Interviewer: The target is a DUF3168 domain-containing protein from Streptomycetaceae.

Its sequence is: MRIDPVAVVFAFLSARKDLAGHVTGDLVGREPSETTIYLEHAGGHRVVRDRMDRADITYQVYAEDRSVAAELAYRVREALLEELPGRAVGEALVLDAAEAISPRYFPDTTSREHTYQGEVTVFITDS

The starting minibinder is: SEEARIARRAAERIMAEADRGNSEAIRAILLEFFEEIGEYSDKGLKHFLARLMQYARERRFEELREILRKFYDAVAGDPEGMFEFARRQ

Structure prediction before any mutation:
Amino acid sequence: MRIDPVAVVFAFLSARKDLAGHVTGDLVGREPSETTIYLEHAGGHRVVRDRMDRADITYQVYAEDRSVAAELAYRVREALLEELPGRAVGEALVLDAAEAISPRYFPDTTSREHTYQGEVTVFITDS
Amino acid sequence: SEEARIARRAAERIMAEADRGNSEAIRAILLEFFEEIGEYSDKGLKHFLARLMQYARERRFEELREILRKFYDAVAGDPEGMFEFARRQ
């Protein structure tokens, strides 16, 4: 069975009430005023003999208020590093998660919204 | 057997790092073990190892050492002992 690490992280974040309203799988139709958590597979994904998936997942947080974007980015970071490890999500078991890149600020000079981006490595097996 | 040797070596390495309080090293060793033993995709073993990962994350080193000592003894050159031990946990 193929496990999609982005889908696992998406489902996990979408199950959390404080995050669910912000999580999206695509940016089509999004307005700059919408506080958003967007997930992307950053590469480095490996299937080691069908036993474990190792994947680098970026999270991008957009908001009109810089402090809101920062606060939400660190909340996502906390969920992924402290709450996701050990958890069963659908048919996946998340063995561990590690920080690859701490949240970093990226202003969008075109839309003038504030963006924070971080990256975690997740280790997933089927349950 | 090869699996039993791998399991006992992992247990020894983890217990040593538990004595040092090194959570990150323990988790790395557990991930290596997943990669080495994964041809035996036993669900009980997977959940057992995930629980050991959790003990390491929570820095419950005394409990981790106790469980691993018993695991080490249960893996007496027979991979069936390893799987049976894991199911009981």
């Amino acid at each position: 069975m193929r496990i999609d690490p982005v889908a696992v992280v998406f489902a996990f974040l979408s199950a959390r009430k404080d995050l669910a309203g912000h999580v999206t799988g695509d940016l089509v139709g999004r307005e700059p005023s919408e506080t958003t958590i967007y997930l992307e597979h950053a590469g480095g994904h490996r299937v080691v003999r069908d036993r474990m998936d190792r994947a680098d997942i970026t999270y991008q947080v957009y908001a009109e208020d810089r402090s809101v974007a920062a606060e939400l980015a660190y909340r996502v970071r906390e969920a992924l590093l402290e709450e996701l490890p050990g958890r069963a999500v659908g048919e996946a078991l998340v063995l561990d998660a590690a920080e690859a890149i701490s949240p970093r600020y990226f202003p969008d000079t075109t839309s003038r919204e504030h963006t924070y981006q971080g990256e975690v490595t997740v280790f997933i097996t089927d349950s | 057997s090869e699996e039993a040797r791998i399991a006992r070596r992992a247990a020894e390495r983890i217990m040593a790092e538990a004595d040092r309080g090194n959570s990150e090293a323990i988790r790395a060793i557990l991930l290596e073990f997943f990669e080495e033993i994964g041809e035996y995709s036993d669900k009980g073993l997977k959940h057992f190892l995930a629980r050991l990962m959790q003990y390491a994350r929570e820095r419950r080193f005394e409990e981790l050492r106790e469980i691993l000592r018993k695991f080490y003894d249960a893996v007496a050159g027979d991979p069936e002992g390893m799987f049976e031990f894991a199911r009981r946990q």

Designer: Every structure here, and every gain, loss or lack of change, is a computational estimate rather than a measurement.

Interviewer: The first candidate changes binder Met53 to Tyr. In helix 3, the methionine rests against target Asp96. What happens?

Designer: It ranks worse, so the starting design remains the template, the best design so far. No reliable binding pose emerges, which leaves the cause open, though the ring may be too bulky here.

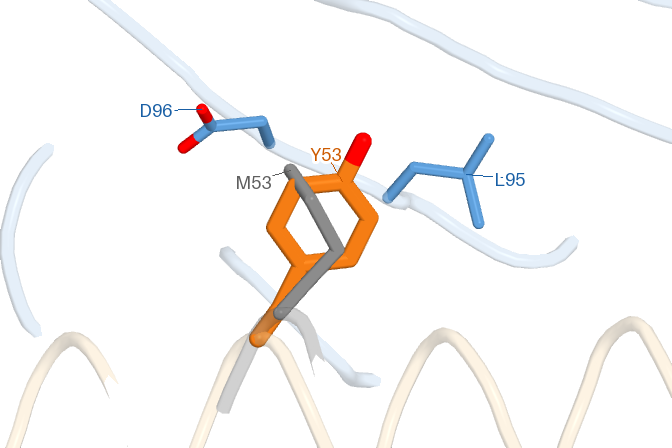
Met53 to Tyr, with the old side chain gray, the new one orange, and target Leu95 and Asp96 blue. Only one of the repeated predictions is pictured each time, with dashes for its possible hydrogen bonds; the description keeps to bonds found in a majority of the models.

Interviewer: What about Glu35 to Leu, in helix 2? The glutamate touches target Met52, and its backbone hydrogen-bonds to target Arg51.

Designer: This ranks better and becomes the template. Leucine lies against target Val48, Arg51 and Met52, with backbone hydrogen bonds to Arg49 and Arg51. Binder Ile37 and Tyr40 also pick up contacts with that Arg51. A nonpolar side chain probably suits the valine and methionine better than a charge does.

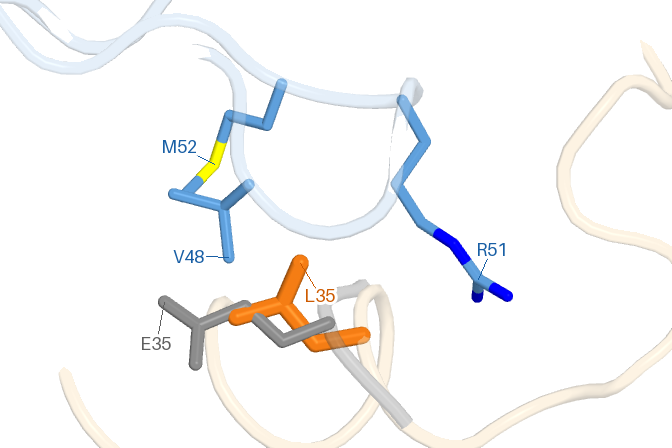
Glu35 to Leu, with target Val48, Arg51 and Met52.

Interviewer: In the same helix, Leu31 sits against target Leu95 and Phe123. How does Leu31 to Glu fare?

Designer: It ranks far worse. Glutamate keeps target Phe123 and forms a salt bridge with Arg54, but loses Leu95, while binder Phe34 and Leu35 lose their backbone hydrogen bonds to the target. The salt bridge apparently cannot repay the cost of putting a charge on a hydrophobic patch.

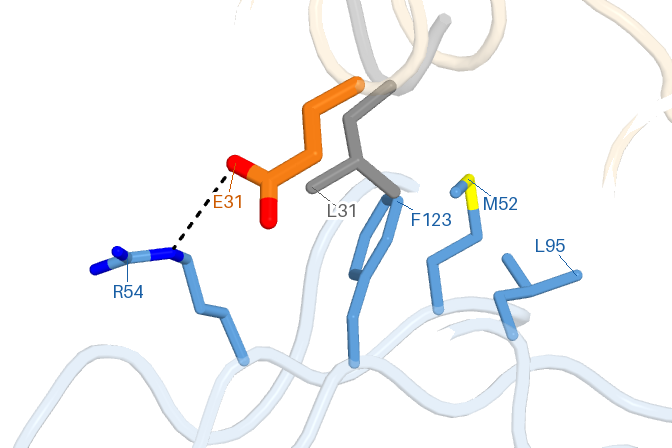
Leu31 to Glu, with target Met52, Arg54, Leu95 and Phe123.

Interviewer: And His47 to Ser? That histidine, in helix 3, leans on target Leu93.

Designer: The mutation is predicted to be damaging. Serine makes no lasting contact with the target, probably because it is too short to reach the leucine.

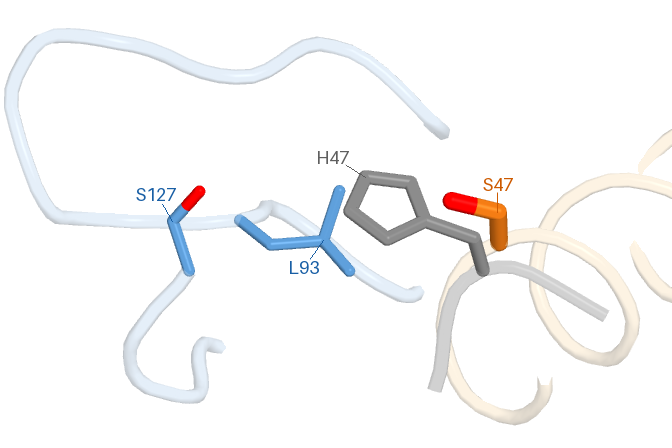
His47 to Ser, with target Leu93 and Ser127.

Interviewer: Tyr40, in a binder loop, lies against target Arg51. What does Tyr40 to Trp do?

Designer: That candidate ranks far worse. Tryptophan finds no stable contact, and binder Phe34, Leu35 and Ile37 all lose interactions with target Arg51. The larger ring may fit poorly and unsettle the neighboring stretch.

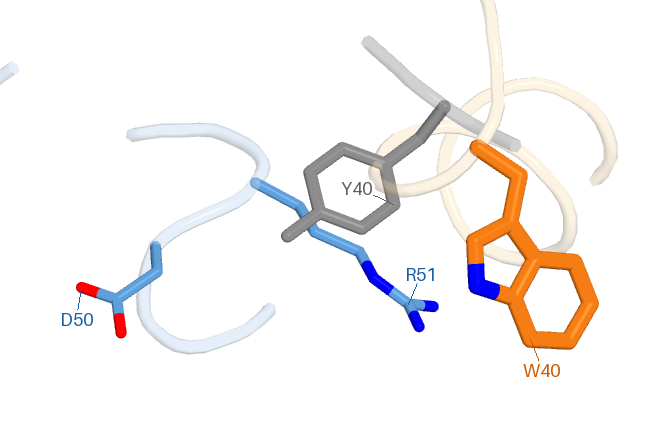
Tyr40 to Trp, beside target Asp50 and Arg51.

Interviewer: Arg57, in helix 3, touches target Pro85, hydrogen-bonds to the Leu95 backbone and forms a salt bridge with Asp96. What about Arg57 to Trp?

Designer: It ranks worse. Tryptophan covers target Leu81, Glu82 and Pro85 and hydrogen-bonds to Asp96, but the salt bridge is gone, as are some contacts with target Arg51. Pairing charges seems to be worth more here than added surface.

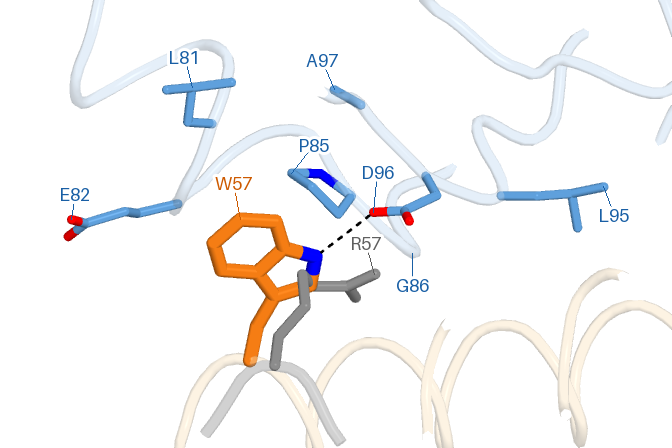
Arg57 to Trp, with target Leu81, Glu82, Pro85 and Asp96 among the residues drawn.

Interviewer: Next is Met53 to Ile, replacing the methionine that meets target Asp96.

Designer: This is predicted to be advantageous, and it joins Leu35 in the template. Isoleucine contacts target Leu95 as well as Asp96. Binder Arg27 gains a hydrogen bond to the target's Ala97 backbone, and binder Gln54 reaches target Pro85 and Gly86, although some backbone hydrogen bonds disappear elsewhere. A compact, branched side chain may fit more snugly than flexible methionine or bulky tyrosine.

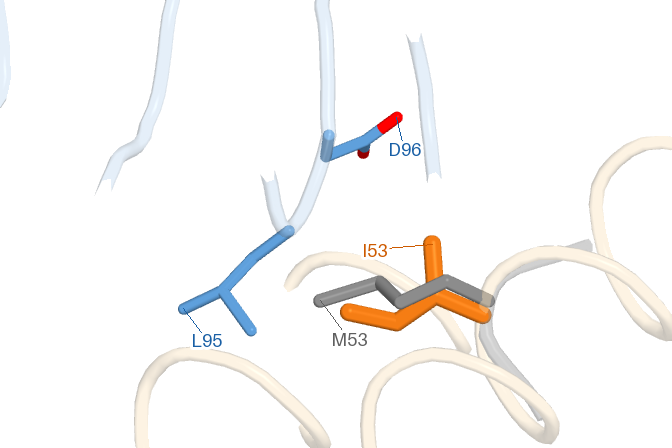
Met53 to Ile, with target Leu95 and Asp96.

Interviewer: Phe34, in helix 2, contacts target Met52, Leu95 and Thr125. How does Phe34 to Val compare?

Designer: It ranks about the same, so the template stays. Valine retains only target Leu95, but binder Leu31 now reaches target Met52, and binder Leu35 regains a backbone hydrogen bond to target Arg51. Those adjustments may offset the missing ring.

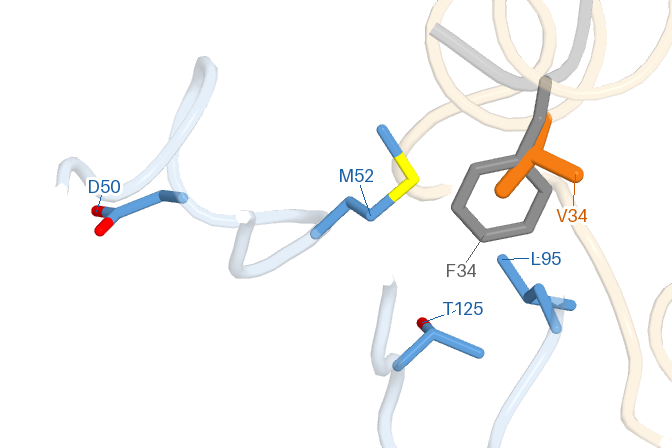
Phe34 to Val, with target Asp50, Met52, Leu95 and Thr125.

Interviewer: What of Ala50 to Glu? This helix 3 alanine only grazes target Leu93 and Leu95.

Designer: It is predicted to be severely damaging, and the binder cannot be placed on the target with confidence. With no contacts to read, I can only infer that a larger, charged group is unwelcome beside those leucines.

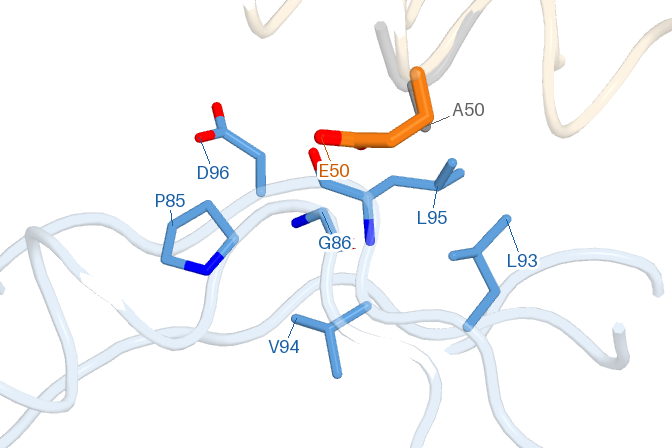
Ala50 to Glu, with target residues including Leu93, Val94, Leu95 and Asp96.

Interviewer: Now take Phe34 to His, again replacing the ring that meets target Met52, Leu95 and Thr125.

Designer: This candidate ranks better and is the new template. Histidine stays against target Leu95 and Thr125 while hydrogen-bonding to Thr125 and the Arg51 backbone. Binder Glu32 also gains a salt bridge with target Arg49. The likely benefit is a ring that both fills space and makes hydrogen bonds, which the side chains of phenylalanine and valine cannot offer.

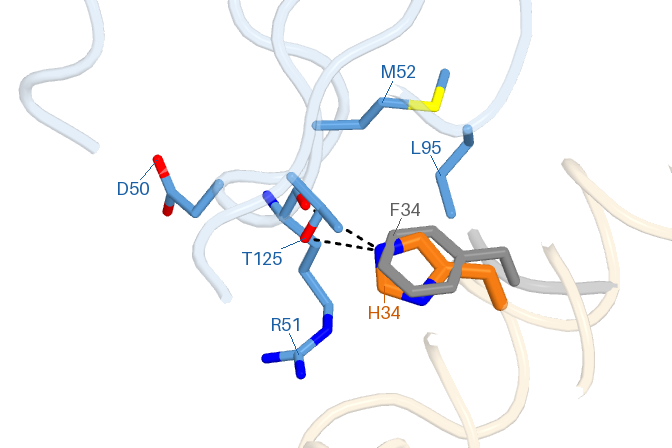
Phe34 to His, with target Asp50, Arg51, Met52, Leu95 and Thr125.

Interviewer: Glu17, in helix 1, has no consistent contact with the target. What follows from Glu17 to Gln?

Designer: The ranking hardly moves, and the mutation is not kept. Glutamine does not engage the target either, so this charge presumably matters little to the interface.

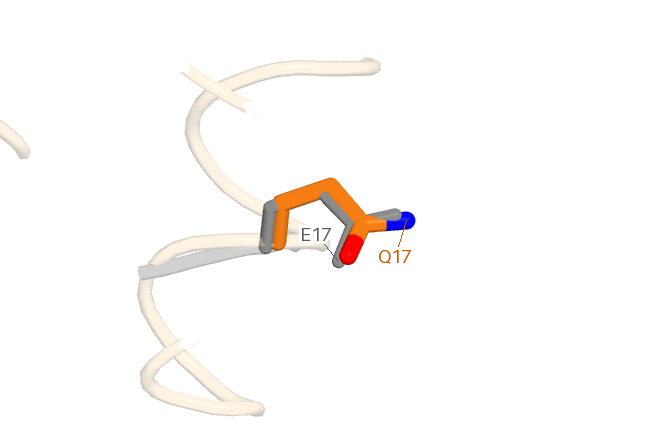
Glu17 to Gln, with no target residue near enough to draw.

Interviewer: Lys46, in helix 3, touches target Thr125 and meets Asp126 through a salt bridge and a hydrogen bond to its backbone. What about Lys46 to Glu?

Designer: It ranks far worse. Glutamate gives up those contacts for a salt bridge with target Arg51 and a hydrogen bond to Ser127. Target Asp126 probably repels the reversed charge, and the new partners do not seem to compensate.

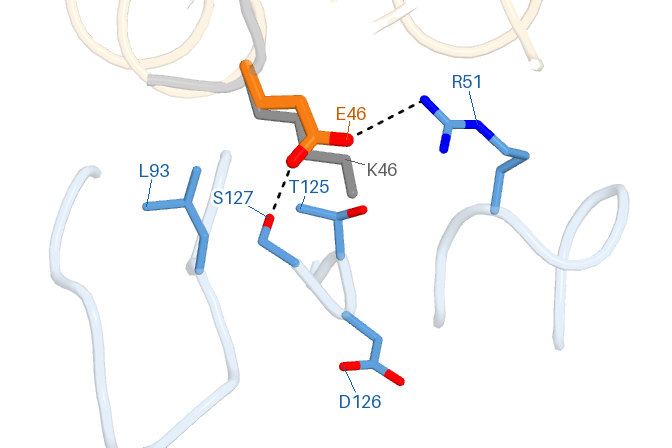
Lys46 to Glu, with target Arg51, Leu93, Thr125, Asp126 and Ser127.

Interviewer: Further along that helix, Gln54 rests on target Pro85. How does Gln54 to Thr do?

Designer: It is predicted to be tolerated, leaving the template unchanged. Threonine just brushes the proline, and binder Arg57 loses hydrogen bonds to the backbone of target Leu81 and Ala97. Those particular contacts appear to be dispensable.

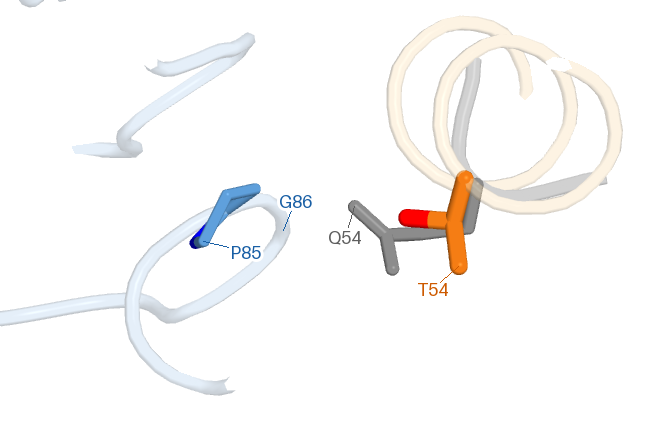
Gln54 to Thr, beside target Pro85 and Gly86.

Interviewer: And Glu3 to Val, in helix 1, where the glutamate has no regular target partner?

Designer: That ranks level with the template and is not carried forward. Valine has no partner either, probably because the position is too far from the interface.

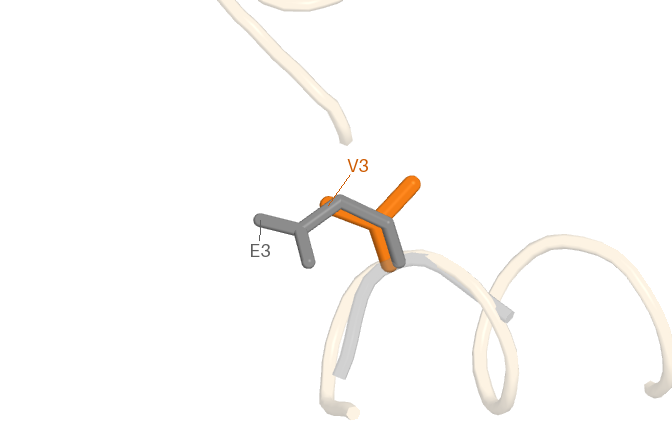
Glu3 to Val, with no target residue within drawing range.

Interviewer: What happens with Leu31 to Val, at the leucine touching target Leu95 and Phe123?

Designer: The candidate ranks worse. Valine touches target Met52 instead, and binder Leu35 no longer lies against target Arg51. Being nonpolar seems insufficient here without leucine's reach.

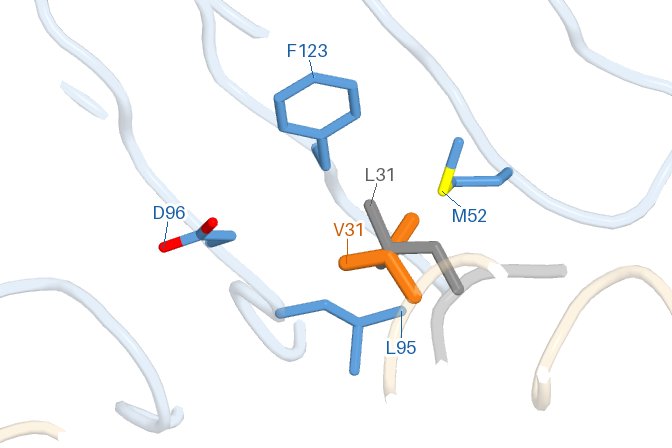
Leu31 to Val, with target Met52, Leu95, Asp96 and Phe123.

Interviewer: In the template, Leu35 contacts target Val48, Arg49, Arg51 and Met52. What does Leu35 to Asp give?

Designer: It is predicted to be highly damaging. Aspartate touches target Val48 and makes a backbone hydrogen bond to Arg51, but the remaining packing goes. Binder Glu32 loses its salt bridge, and binder His34 its hydrogen bond to target Arg51. As with the original glutamate, an acid seems poorly matched to this surface, despite the nearby arginines.

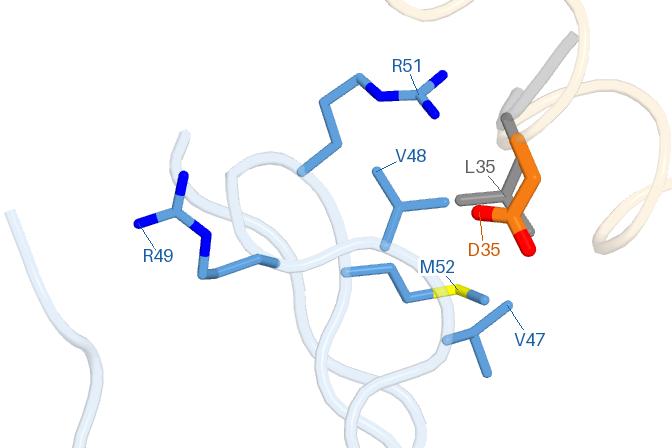
Leu35 to Asp, with target Val47, Val48, Arg49, Arg51 and Met52.

Interviewer: How about His47 to Arg, at the histidine resting on target Leu93?

Designer: It ranks about the same, so histidine stays. Arginine only skims the leucine, and binder Gly38 loses its backbone hydrogen bond to target Arg51. The contacts do not fully explain why it fares better than serine, though length may help.

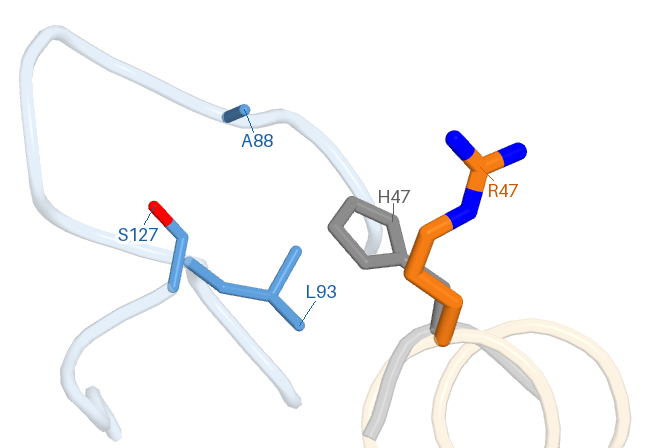
His47 to Arg, with target Ala88, Leu93 and Ser127.

Interviewer: Consider Leu35 to Pro, replacing the leucine that spans target Val48, Arg49, Arg51 and Met52.

Designer: This ranks far worse. The binder shifts on the target, proline reaches only target Val48 and Arg49, and binder Glu32 loses its salt bridge. Proline is shorter and lacks a backbone amide hydrogen, so it may both cover less surface and distort helix 2.

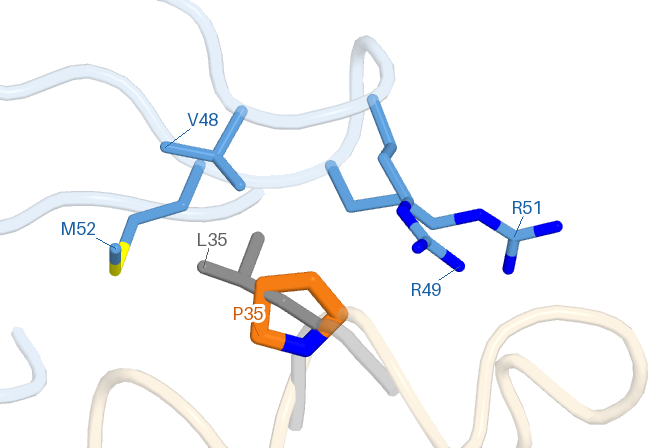
Leu35 to Pro, with target Val48, Arg49, Arg51 and Met52.

Interviewer: And Lys46 to Arg? The lysine touches target Thr125, pairs with the charge of Asp126 and hydrogen-bonds to its backbone.

Designer: The mutation is predicted to be tolerated, and the template keeps lysine. Arginine lies along target Thr125 and Asp126 and hydrogen-bonds to the backbone of Asp126 and Ser127, without the salt bridge. A long, positive hydrogen-bond donor appears to be enough.

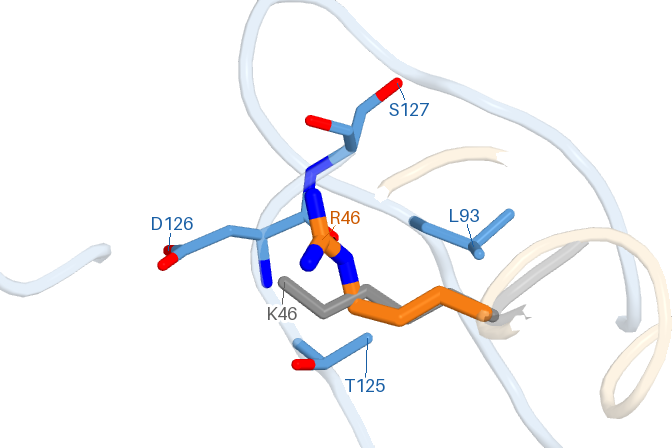
Lys46 to Arg, with target Leu93, Thr125, Asp126 and Ser127.

Interviewer: Which design comes out best overall?

Designer: The one carrying Glu35 to Leu, Met53 to Ile and Phe34 to His. It ranks far better than the start, and its interface is predicted with confidence.

Its sequence is: SEEARIARRAAERIMAEADRGNSEAIRAILLEFHLEIGEYSDKGLKHFLARLIQYARERRFEELREILRKFYDAVAGDPEGMFEFARRQ

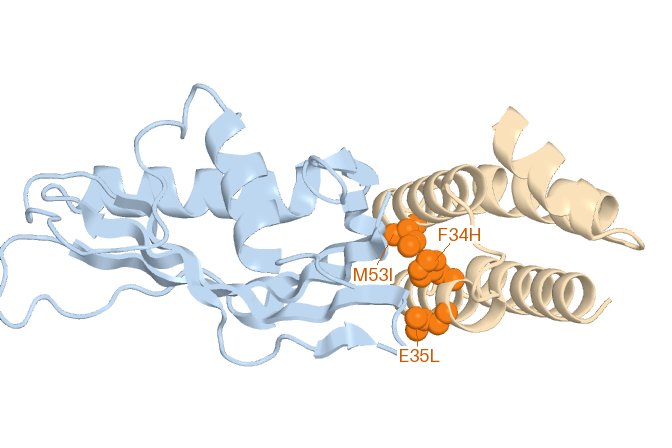
The whole final complex, with the target pale blue, the binder pale orange and the side chains that differ from the start as orange spheres.

Interviewer: So what does this target want from a binder?

Designer: The predictions favor an interface carried by binder helices 2 and 3. On helix 2, they favor leucine at 31, to reach target Leu95 and Phe123, and leucine at 35, to cover the surface around target Val48 and Met52. Position 34 does best with histidine, which adds hydrogen bonds to its packing.

On helix 3, they favor a compact, branched hydrophobic residue at 53 against target Leu95, a long positive side chain at 46 near target Asp126, and arginine at 57, which shares target Asp96 with binder Arg27. Histidine or arginine serves at binder position 47, while binder Ala50 and the loop's Tyr40 are best retained, judging by the one alternative tried at each.

In the binder, the predictions argue against acids at 31, 35, 46 and 50, shorter side chains at 31 and 47, proline at 35, tyrosine at 53, and tryptophan at 40 or 57.